# Mutating an antibody Fv against a BrnT family toxin

The target was a BrnT family toxin from Actinomycetes.

Target sequence: MELKWTDKNEAHIARHGVSPAEVEQALSGRPLVFLHGREHTIIAQGTTYAGRYLTIVLTESIDGSFYVVTARDMTLRELKTFRKKKQ

Starting Fv, numbered sequentially along each chain: VH: QVQLQQSGPRLVRPSQTLSLTCAISGDSDDNKFNRYSWIRQSPSRGLEWLGRTIFEIPALNYYAVSVKSRITVNPDTSRNQFTLQLNSVTPEDTALYYCARSENGRGSIIYLKYWGQGTLVTVSS VL: QSALTQPASVSGSPGQSITISCTGTSSDVEYYGYGSWYQQHPDKAPKVLLYDVNKRASGVSSRFSGSKSGNTASLTISGLQAEDQADYHCSSVTEDKVVVFGGGTKLTVL

Predicted structure:
Amino acid sequence: MELKWTDKNEAHIARHGVSPAEVEQALSGRPLVFLHGREHTIIAQGTTYAGRYLTIVLTESIDGSFYVVTARDMTLRELKTFRKKKQ
Amino acid sequence: QVQLQQSGPRLVRPSQTLSLTCAISGDSDDNKFNRYSWIRQSPSRGLEWLGRTIFEIPALNYYAVSVKSRITVNPDTSRNQFTLQLNSVTPEDTALYYCARSENGRGSIIYLKYWGQGTLVTVSS
Amino acid sequence: QSALTQPASVSGSPGQSITISCTGTSSDVEYYGYGSWYQQHPDKAPKVLLYDVNKRASGVSSRFSGSKSGNTASLTISGLQAEDQADYHCSSVTEDKVVVFGGGTKLTVL
Repeated sequence: MELKWTDKNEAHIARHGVSPAEVEQALSGRPLVFLHGREHTIIAQGTTYAGRYLTIVLTESIDGSFYVVTARDMTLRELKTFRKKKQ
Repeated sequence: QVQLQQSGPRLVRPSQTLSLTCAISGDSDDNKFNRYSWIRQSPSRGLEWLGRTIFEIPALNYYAVSVKSRITVNPDTSRNQFTLQLNSVTPEDTALYYCARSENGRGSIIYLKYWGQGTLVTVSS
Repeated sequence: QSALTQPASVSGSPGQSITISCTGTSSDVEYYGYGSWYQQHPDKAPKVLLYDVNKRASGVSSRFSGSKSGNTASLTISGLQAEDQADYHCSSVTEDKVVVFGGGTKLTVL
């Protein structure tokens, strides 16, 4: 999966204490869960190498890369659901 | 080398569901984020792109406005295949149906590099 | 009725250059920088020639080239050969990431 990084979205996720490296780790590892987001977005849920559980919102670009809209720690509800899913 | 093999019925009655399958072989890489499409062709309308799926992200399915209310495209990762379901067909749905795969990365959502052999589907009583 | 307009037919003689146009006819087709061109011989599936306006797919002859100006993309075939006789389709994408095709152009080599 190719990610599209800009100064804007890097700064945005930094407000949640999340780095681009952590997002890339979470999207490259297993388990990885995808859910419907609002409109033309998707929600990805994964784990960093350090064991951090992230919720990542992505949108598809026309060139086939994915723009990271936001990334944050999972809520408790999200984590419970994530732990129960096979992936 | 990637190959797409189509299967499904060639005759469907009006009001029924048209179902076609596209099996993918020859993928050697991380193909879970490849984009797979259905396209049809008729003399009156030419080529019509119908919809797209990504195996690992079915939430990103896109459908042409003309069929959006009747179409579903489903990935089946366990069988390395994807299906078209078109509900409530009429004779206007008679066409040559193709599946296709976009190339990963550059220009990928409109760059249909690999095509199936085509399936002529007739909708008539 | 396509959002992309192509001439219904064009013709040329062996060795000539010909150009096929593809013009956006709807505000829903604004991403012409991502346009593609396909060649289709009778009873065959379409084969991609160009993507991203002017980039040739692997194995495609340098006789095929692409360009755009405003809402019009162009496919140019130089050194026309008998085997170039086929249907040619342009394709693009809307802002909603829906793919569209032109109506197709039949090229006859005389």

Every structure and binding outcome here came from prediction, not measurement.

## Trial 1: heavy Asn104→Lys and light Val93→Arg

Heavy Asn104 had no stable contact with the target, while light Val93 rested against target Ile62. The mutations likely made the binder looser than the starting sequence, which remained the working design.

Heavy Lys104 found no partner. Light Arg93 stayed against target Ile62 and hydrogen-bonded to its backbone, but packing on target Glu60 and Ser61 was lost elsewhere. A long, charged side chain may have suited this nonpolar spot poorly.

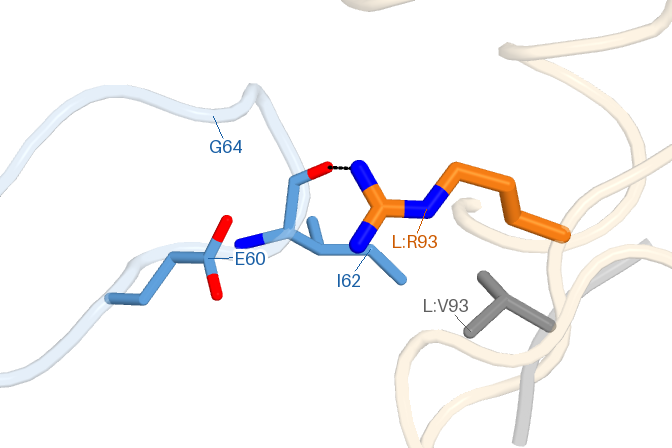
Light Val93→Arg, with the old side chain in gray, the new in orange, and target Glu60, Ile62 and Gly64 in blue. In every panel, a dashed line is a polar contact in that particular model; a bond that most other predictions lack is treated as absent in the text.

## Trial 2: heavy Phe33→Leu and heavy Arg52→Asn

Heavy Phe33 lay against target Met1 and Phe34, and heavy Arg52 grazed target Glu60. Given these mutations, the binder was expected to bind worse.

The pose shifted. Heavy Leu33 kept the old contacts and added target Phe66, but heavy Arg35 lost its hold on target Gly64. Removing a positive charge near target Glu60 was a plausible cost.

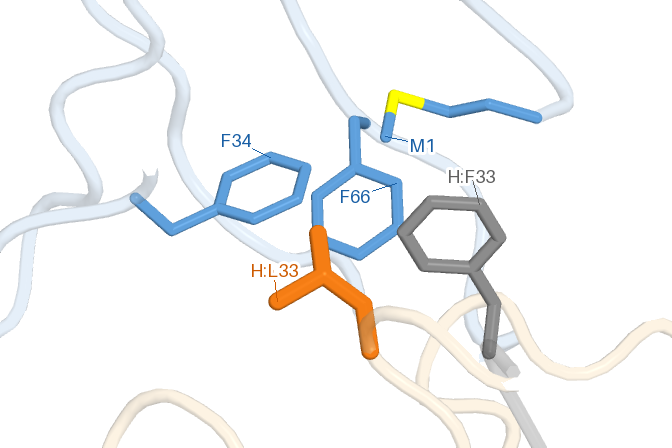
Heavy Phe33→Leu beside target Met1, Phe34 and Phe66.

## Trial 3: heavy Ile57→Trp, heavy Gly105→Lys and light Val93→Trp

Heavy Ile57 sat on a hydrophobic patch formed by target Phe34, Ile42 and Phe66. Heavy Gly105 skimmed target Glu2 and Asp63, and light Val93 touched target Ile62. Together the mutations probably impaired binding.

Heavy Trp57 left target Phe34 and reached target His40, Thr41 and Thr59, while the other new residues gained no partners. The large rings may have fitted less neatly than the compact side chains they replaced.

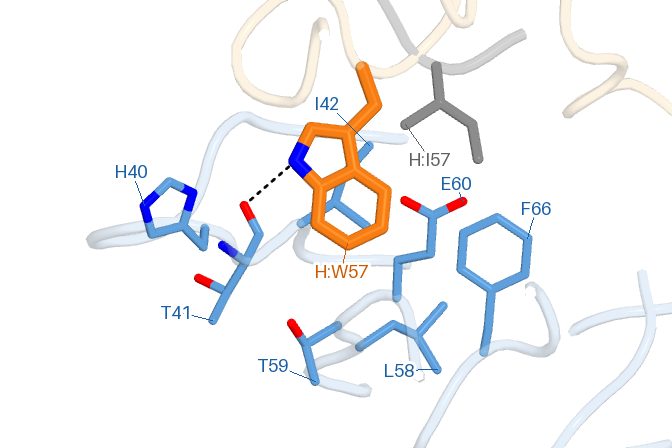
Heavy Ile57→Trp among target His40, Thr41, Ile42, Thr59 and Phe66.

## Trial 4: heavy Lys32→Arg and heavy Ile57→Val

Heavy Lys32 lay near the like charge of target Arg30, and heavy Ile57 covered the hydrophobic patch. With this pair, the binder ended up with about the same predicted binding, so the working design stood.

Heavy Arg32 hydrogen-bonded to the backbone of target Ser28 and Gly29 but still faced target Arg30. Heavy Val57 kept target Phe34 and Ile42 while losing target Phe66. Small gains and losses may have cancelled.

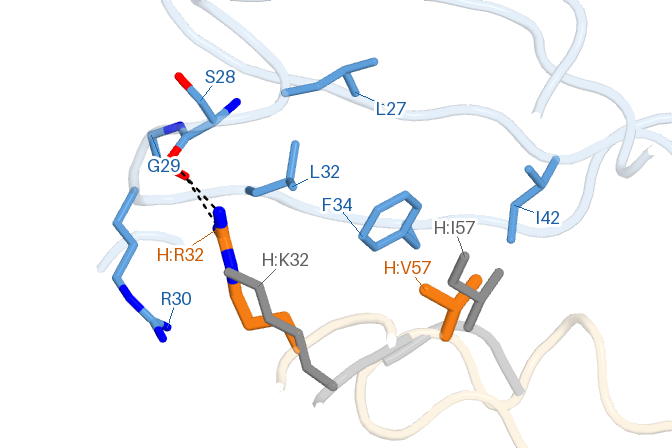
Heavy Lys32→Arg and Ile57→Val with target Ser28, Gly29, Arg30, Phe34 and Ile42.

## Trial 5: heavy Ile57→Trp and light Lys97→Ser

Heavy Ile57 touched target Phe34, Ile42 and Phe66. Light Lys97 lay along target Glu60 and Ser61, hydrogen-bonding to the former's backbone. The variant's affinity was estimated to be far below that of the working design.

Heavy Trp57 now lay toward target Leu35 and His36, away from target Phe66. Light Ser97 only brushed target Ile62. Serine was probably too short to keep the backbone bond, compounding any cost of the tryptophan.

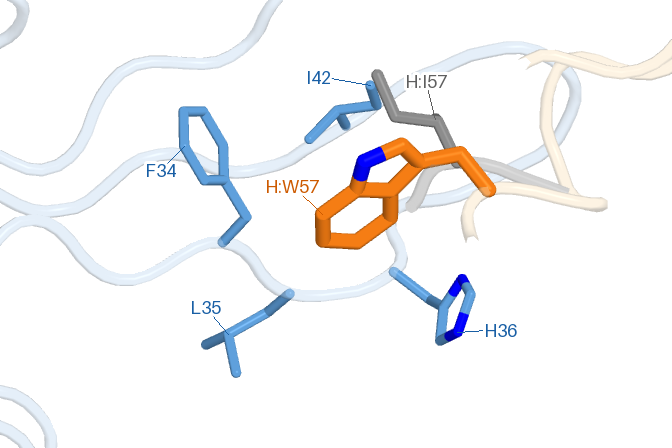
Heavy Ile57→Trp near target Phe34, Leu35, His36 and Ile42, with the old binder superposed on the new pose.

## Trial 6: heavy Lys32→Glu and heavy Ala59→Leu

Heavy Lys32 faced target Arg30, and heavy Ala59 touched target His36. The mutations likely made the binder neither tighter nor looser, and they were not kept.

Heavy Glu32 formed a salt bridge with target Arg30, and heavy Leu59 spread onto target Phe34 and Leu35. Heavy Ile57 lost target Phe66, but the contacts did not clearly explain why such attractive gains brought no benefit.

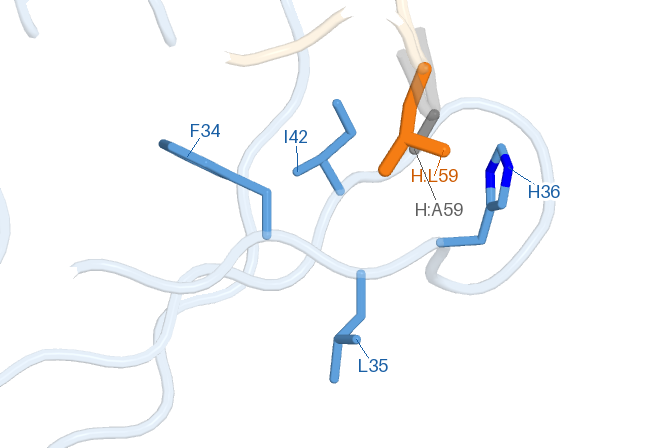
Heavy Ala59→Leu beside target Phe34, Leu35, His36 and Ile42.

## Trial 7: heavy Phe33→Asp and heavy Arg52→Thr

Heavy Phe33 covered target Met1 and Phe34, while heavy Arg52 just reached target Glu60. With these mutations, the binder was expected to bind far worse.

The variant could not be placed reliably on the target, so its contacts were unknown. Putting a carboxylate against nonpolar side chains is generally costly, and losing the arginine may have added to the damage.

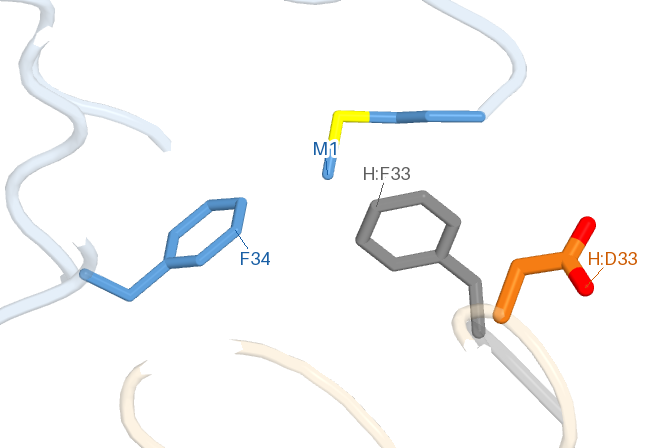
Heavy Phe33→Asp near target Met1 and Phe34, with the variant superposed on the earlier design's pose.

## Trial 8: heavy Ala59→Asn and light Lys97→Asn

Heavy Ala59 rested on target His36, and light Lys97 bonded to the backbone of target Glu60. This pair probably impaired binding severely.

The modelled complex was too uncertain to interpret. As in trial 5, a large drop accompanied the shortening of light Lys97, suggesting that its reach or charge mattered, although neither trial changed it alone.

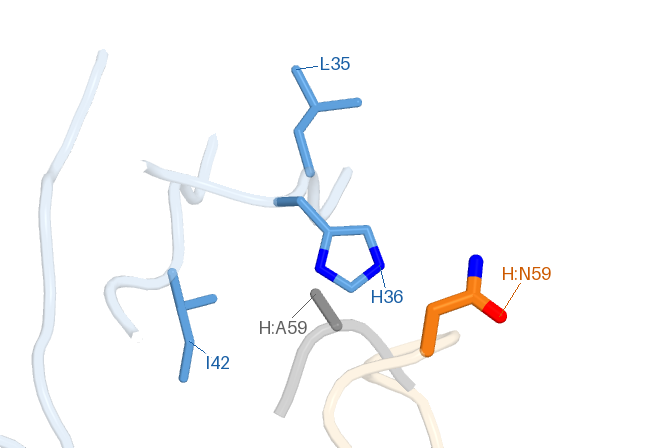
Heavy Ala59→Asn with target Leu35, His36 and Ile42.

## Trial 9: heavy Phe33→Leu and light Tyr31→Lys

Heavy Phe33 touched target Met1 and Phe34, and light Tyr31 leaned on target Ile62. With both replaced, the binder ended up binding worse in the prediction.

Heavy Leu33 retained only target Met1, and light Lys31 made no lasting contact. In this setting, the pair seemed to thin the hydrophobic packing at both target Phe34 and Ile62.

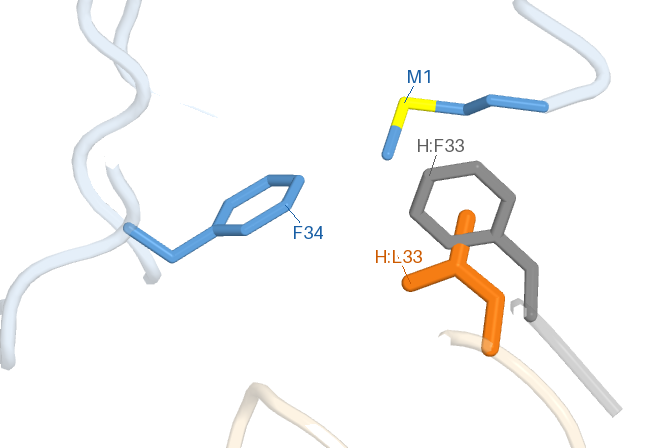
Heavy Phe33→Leu beside target Met1 and Phe34.

## Trial 10: heavy Arg52→Ala, heavy Ala59→Ile and heavy Ile109→Leu

Heavy Arg52 grazed target Glu60, heavy Ala59 met target His36, and heavy Ile109 pressed on target Ile62. The variant's affinity was estimated to be lower than the working design's.

Heavy Ile59 added target Phe34 and Leu35, but heavy Ala52 had no partner and heavy Leu109 only skimmed the target. Light Val93 also lost target Ile62. A looser grip from target Glu60 to Ile62 probably outweighed the new packing.

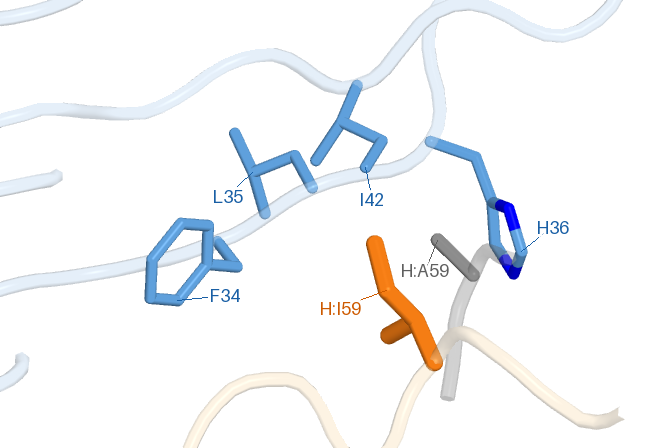
Heavy Ala59→Ile with target Phe34, Leu35, His36 and Ile42.

## Trial 11: heavy Ala59→Asn and heavy Asn104→Lys

Heavy Ala59 touched target His36, whereas heavy Asn104 had no settled partner. The mutations likely made the binder tighter, and this variant became the working design.

Heavy Asn59 stayed against target His36 and added a hydrogen bond to it, while heavy Pro58 gained target Phe34. Heavy Lys104 remained unengaged, so the new bond was the more visible explanation, though it was not isolated. Both mutations had appeared in losing pairs, which cast further suspicion on their light-chain partners in trials 1 and 8.

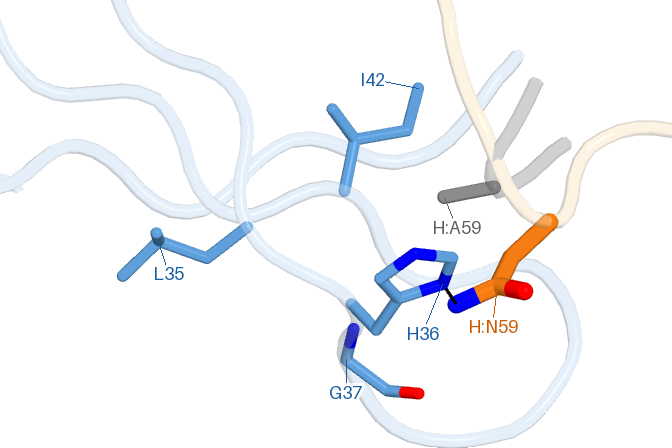
Heavy Ala59→Asn among target Leu35, His36, Gly37 and Ile42.

## Trial 12: heavy Arg106→Lys and light Val93→Leu

In the new working design, heavy Arg106 formed a salt bridge with target Glu2, and light Val93 touched target Ile62. Given these mutations, the binder was expected to bind worse.

Light Leu93 kept its contact, but heavy Lys106 let go of target Glu2. Preserving charge was apparently not enough, perhaps because lysine lacks arginine's reach and broad hydrogen-bonding group.

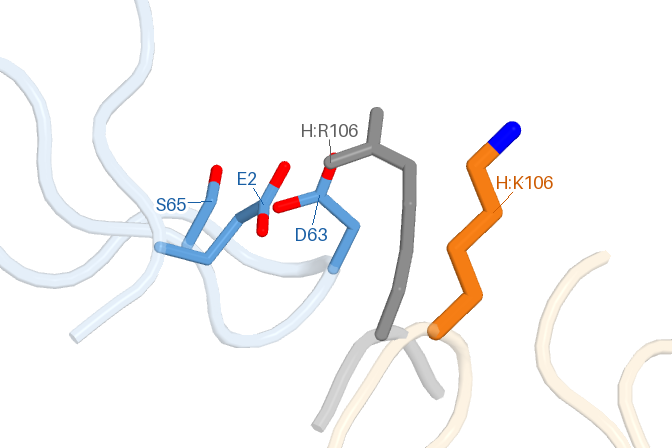
Heavy Arg106→Lys near target Glu2, Asp63 and Ser65.

## Trial 13: heavy Ile109→Trp and light Tyr31→Trp

Heavy Ile109 now only brushed the target around Ile62, and light Tyr31 no longer had a stable contact. The two tryptophans probably impaired binding.

Heavy Trp109 covered target Ile62, Asp63 and Gly64 and bonded to the backbone of target Ile62, while light Trp31 found no partner. Heavy Arg35 lost its packing against target Gly64, so the added bulk may have disturbed an existing interaction.

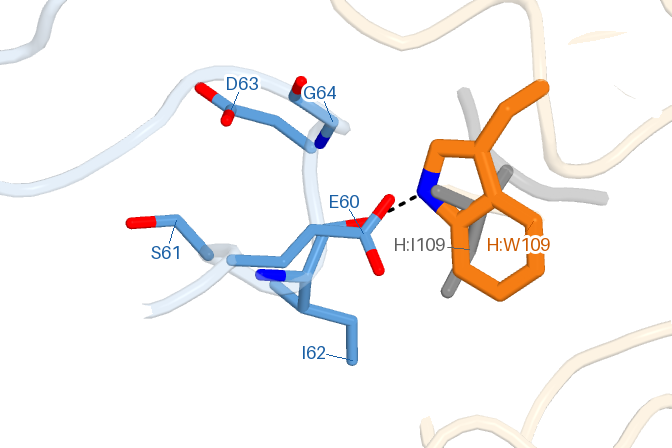
Heavy Ile109→Trp alongside target Glu60 through Gly64.

## Trial 14: heavy Phe33→Leu, heavy Leu60→Tyr and light Tyr31→Lys

Heavy Phe33 touched target Met1 and Phe34, and heavy Leu60 sat among target His40, Ile42, Glu60 and Phe66. Light Tyr31 was unengaged. With all three replaced, the binder ended up with better predicted binding and became the working design.

Heavy Tyr60 hydrogen-bonded to target Glu60 and traded target Phe66 for target His36. Heavy Leu33 and Ile54 picked up target Phe66, although heavy Asn59 lost its hydrogen bond.

Tyrosine plausibly suited this mixed surface by offering both a ring and a hydroxyl. The other two mutations had fared poorly in trial 9, but on a different background where light Tyr31 still had a contact to lose, so heavy Tyr60 could not take sole credit.

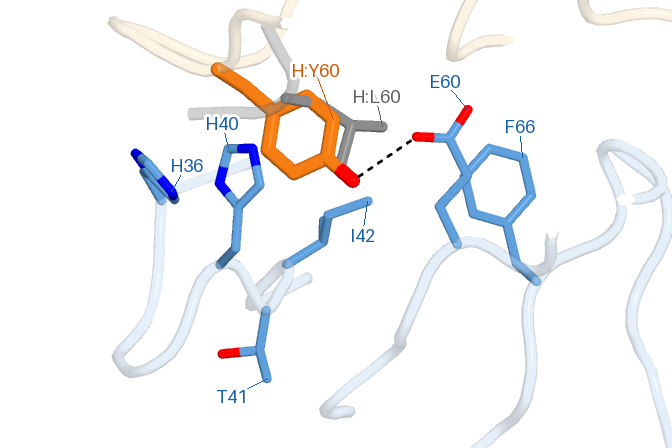
Heavy Leu60→Tyr among target His36, His40, Ile42, Glu60 and Phe66.

## Trial 15: heavy Lys32→Asp and heavy Ile57→Val

Heavy Lys32 lay on target Leu32 and Phe34, still near target Arg30. Heavy Ile57 touched target Phe34, His36 and Ile42. The variant's affinity was estimated to be higher than the working design's, and both mutations were carried forward.

Heavy Val57 kept the same partners. Heavy Asp32 met target Met1 and hydrogen-bonded to its backbone, while heavy Asn31 gained bonds to the backbone of target Ser28 and Gly29. Relief of repulsion may have helped, but the charge reversal in trial 6 had brought no net gain, so the loop's new bonds probably mattered too.

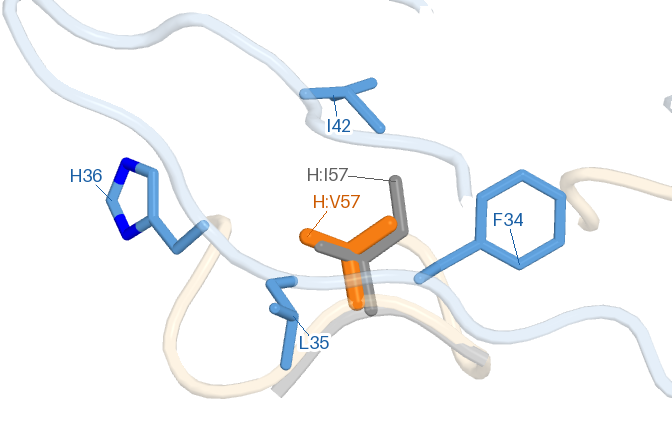
Heavy Ile57→Val beside target Phe34, Leu35, His36 and Ile42.

## Trial 16: heavy Val57→Glu and light Val93→Met

Heavy Val57 rested on target Phe34, His36 and Ile42, and light Val93 on target Ile62. The mutations likely made the binder far looser than the working design.

Light Met93 kept its contact, but heavy Glu57 merely grazed target Phe34 and Leu35. Heavy Asn31, Asn59 and Ile109 also lost interactions. A charge on the hydrophobic patch was the likeliest cause.

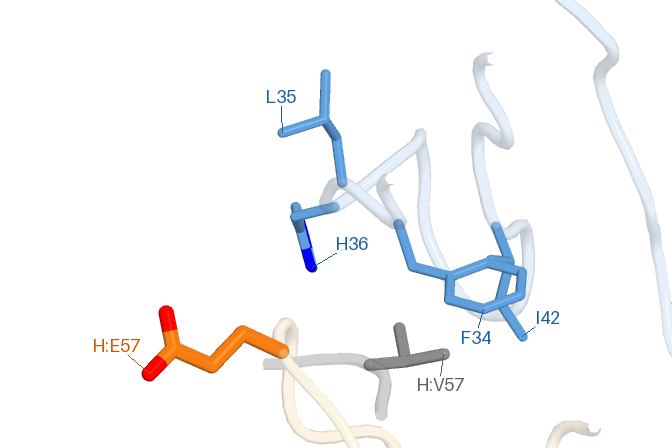
Heavy Val57→Glu beside target Phe34, Leu35, His36 and Ile42.

## The final design

The best design came from trial 15 and was predicted to bind far better than the start, with a confidently modelled interface. It carried heavy Lys32→Asp, Phe33→Leu, Ile57→Val, Ala59→Asn, Leu60→Tyr and Asn104→Lys, plus light Tyr31→Lys.

Final sequence: VH: QVQLQQSGPRLVRPSQTLSLTCAISGDSDDNDLNRYSWIRQSPSRGLEWLGRTIFEVPNYNYYAVSVKSRITVNPDTSRNQFTLQLNSVTPEDTALYYCARSEKGRGSIIYLKYWGQGTLVTVSS VL: QSALTQPASVSGSPGQSITISCTGTSSDVEKYGYGSWYQQHPDKAPKVLLYDVNKRASGVSSRFSGSKSGNTASLTISGLQAEDQADYHCSSVTEDKVVVFGGGTKLTVL

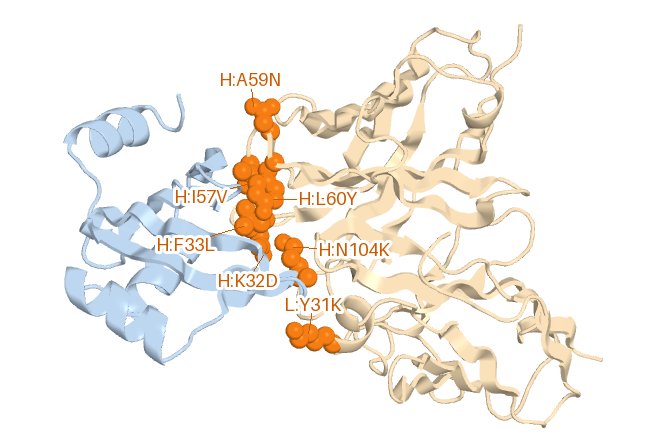
The whole final complex, with the target in pale blue, the binder in pale orange and side chains that differ from the start as orange spheres.

## What this target wanted from a binder

On the patch around target Phe34, Ile42 and Phe66, the predictions favored nonpolar side chains: valine or isoleucine at heavy 57, and leucine or phenylalanine at heavy 33. At its rim they favored hydrogen-bonding residues, with heavy Asn59 by target His36 and heavy Tyr60 reaching target Glu60.

Target Glu60 was the polar hub, forming salt bridges with heavy Arg35 and Arg52 and offering its backbone to light Lys97. Target Ile62 was cradled by heavy Ile109 and light Tyr32, Tyr34 and Val93. Near target Arg30, the favored loop was acidic, with heavy Asp30 making the salt bridge while heavy Asn31 and Asp32 bonded to the target's backbone.

The predictions disfavored variants with an acid at heavy 33 or 57, tryptophan at heavy 57 or 109, a larger residue at light 93, or a replacement for heavy Arg52, heavy Arg106 or light Lys97. Because mutations always came in groups, each of these preferences remained an inference.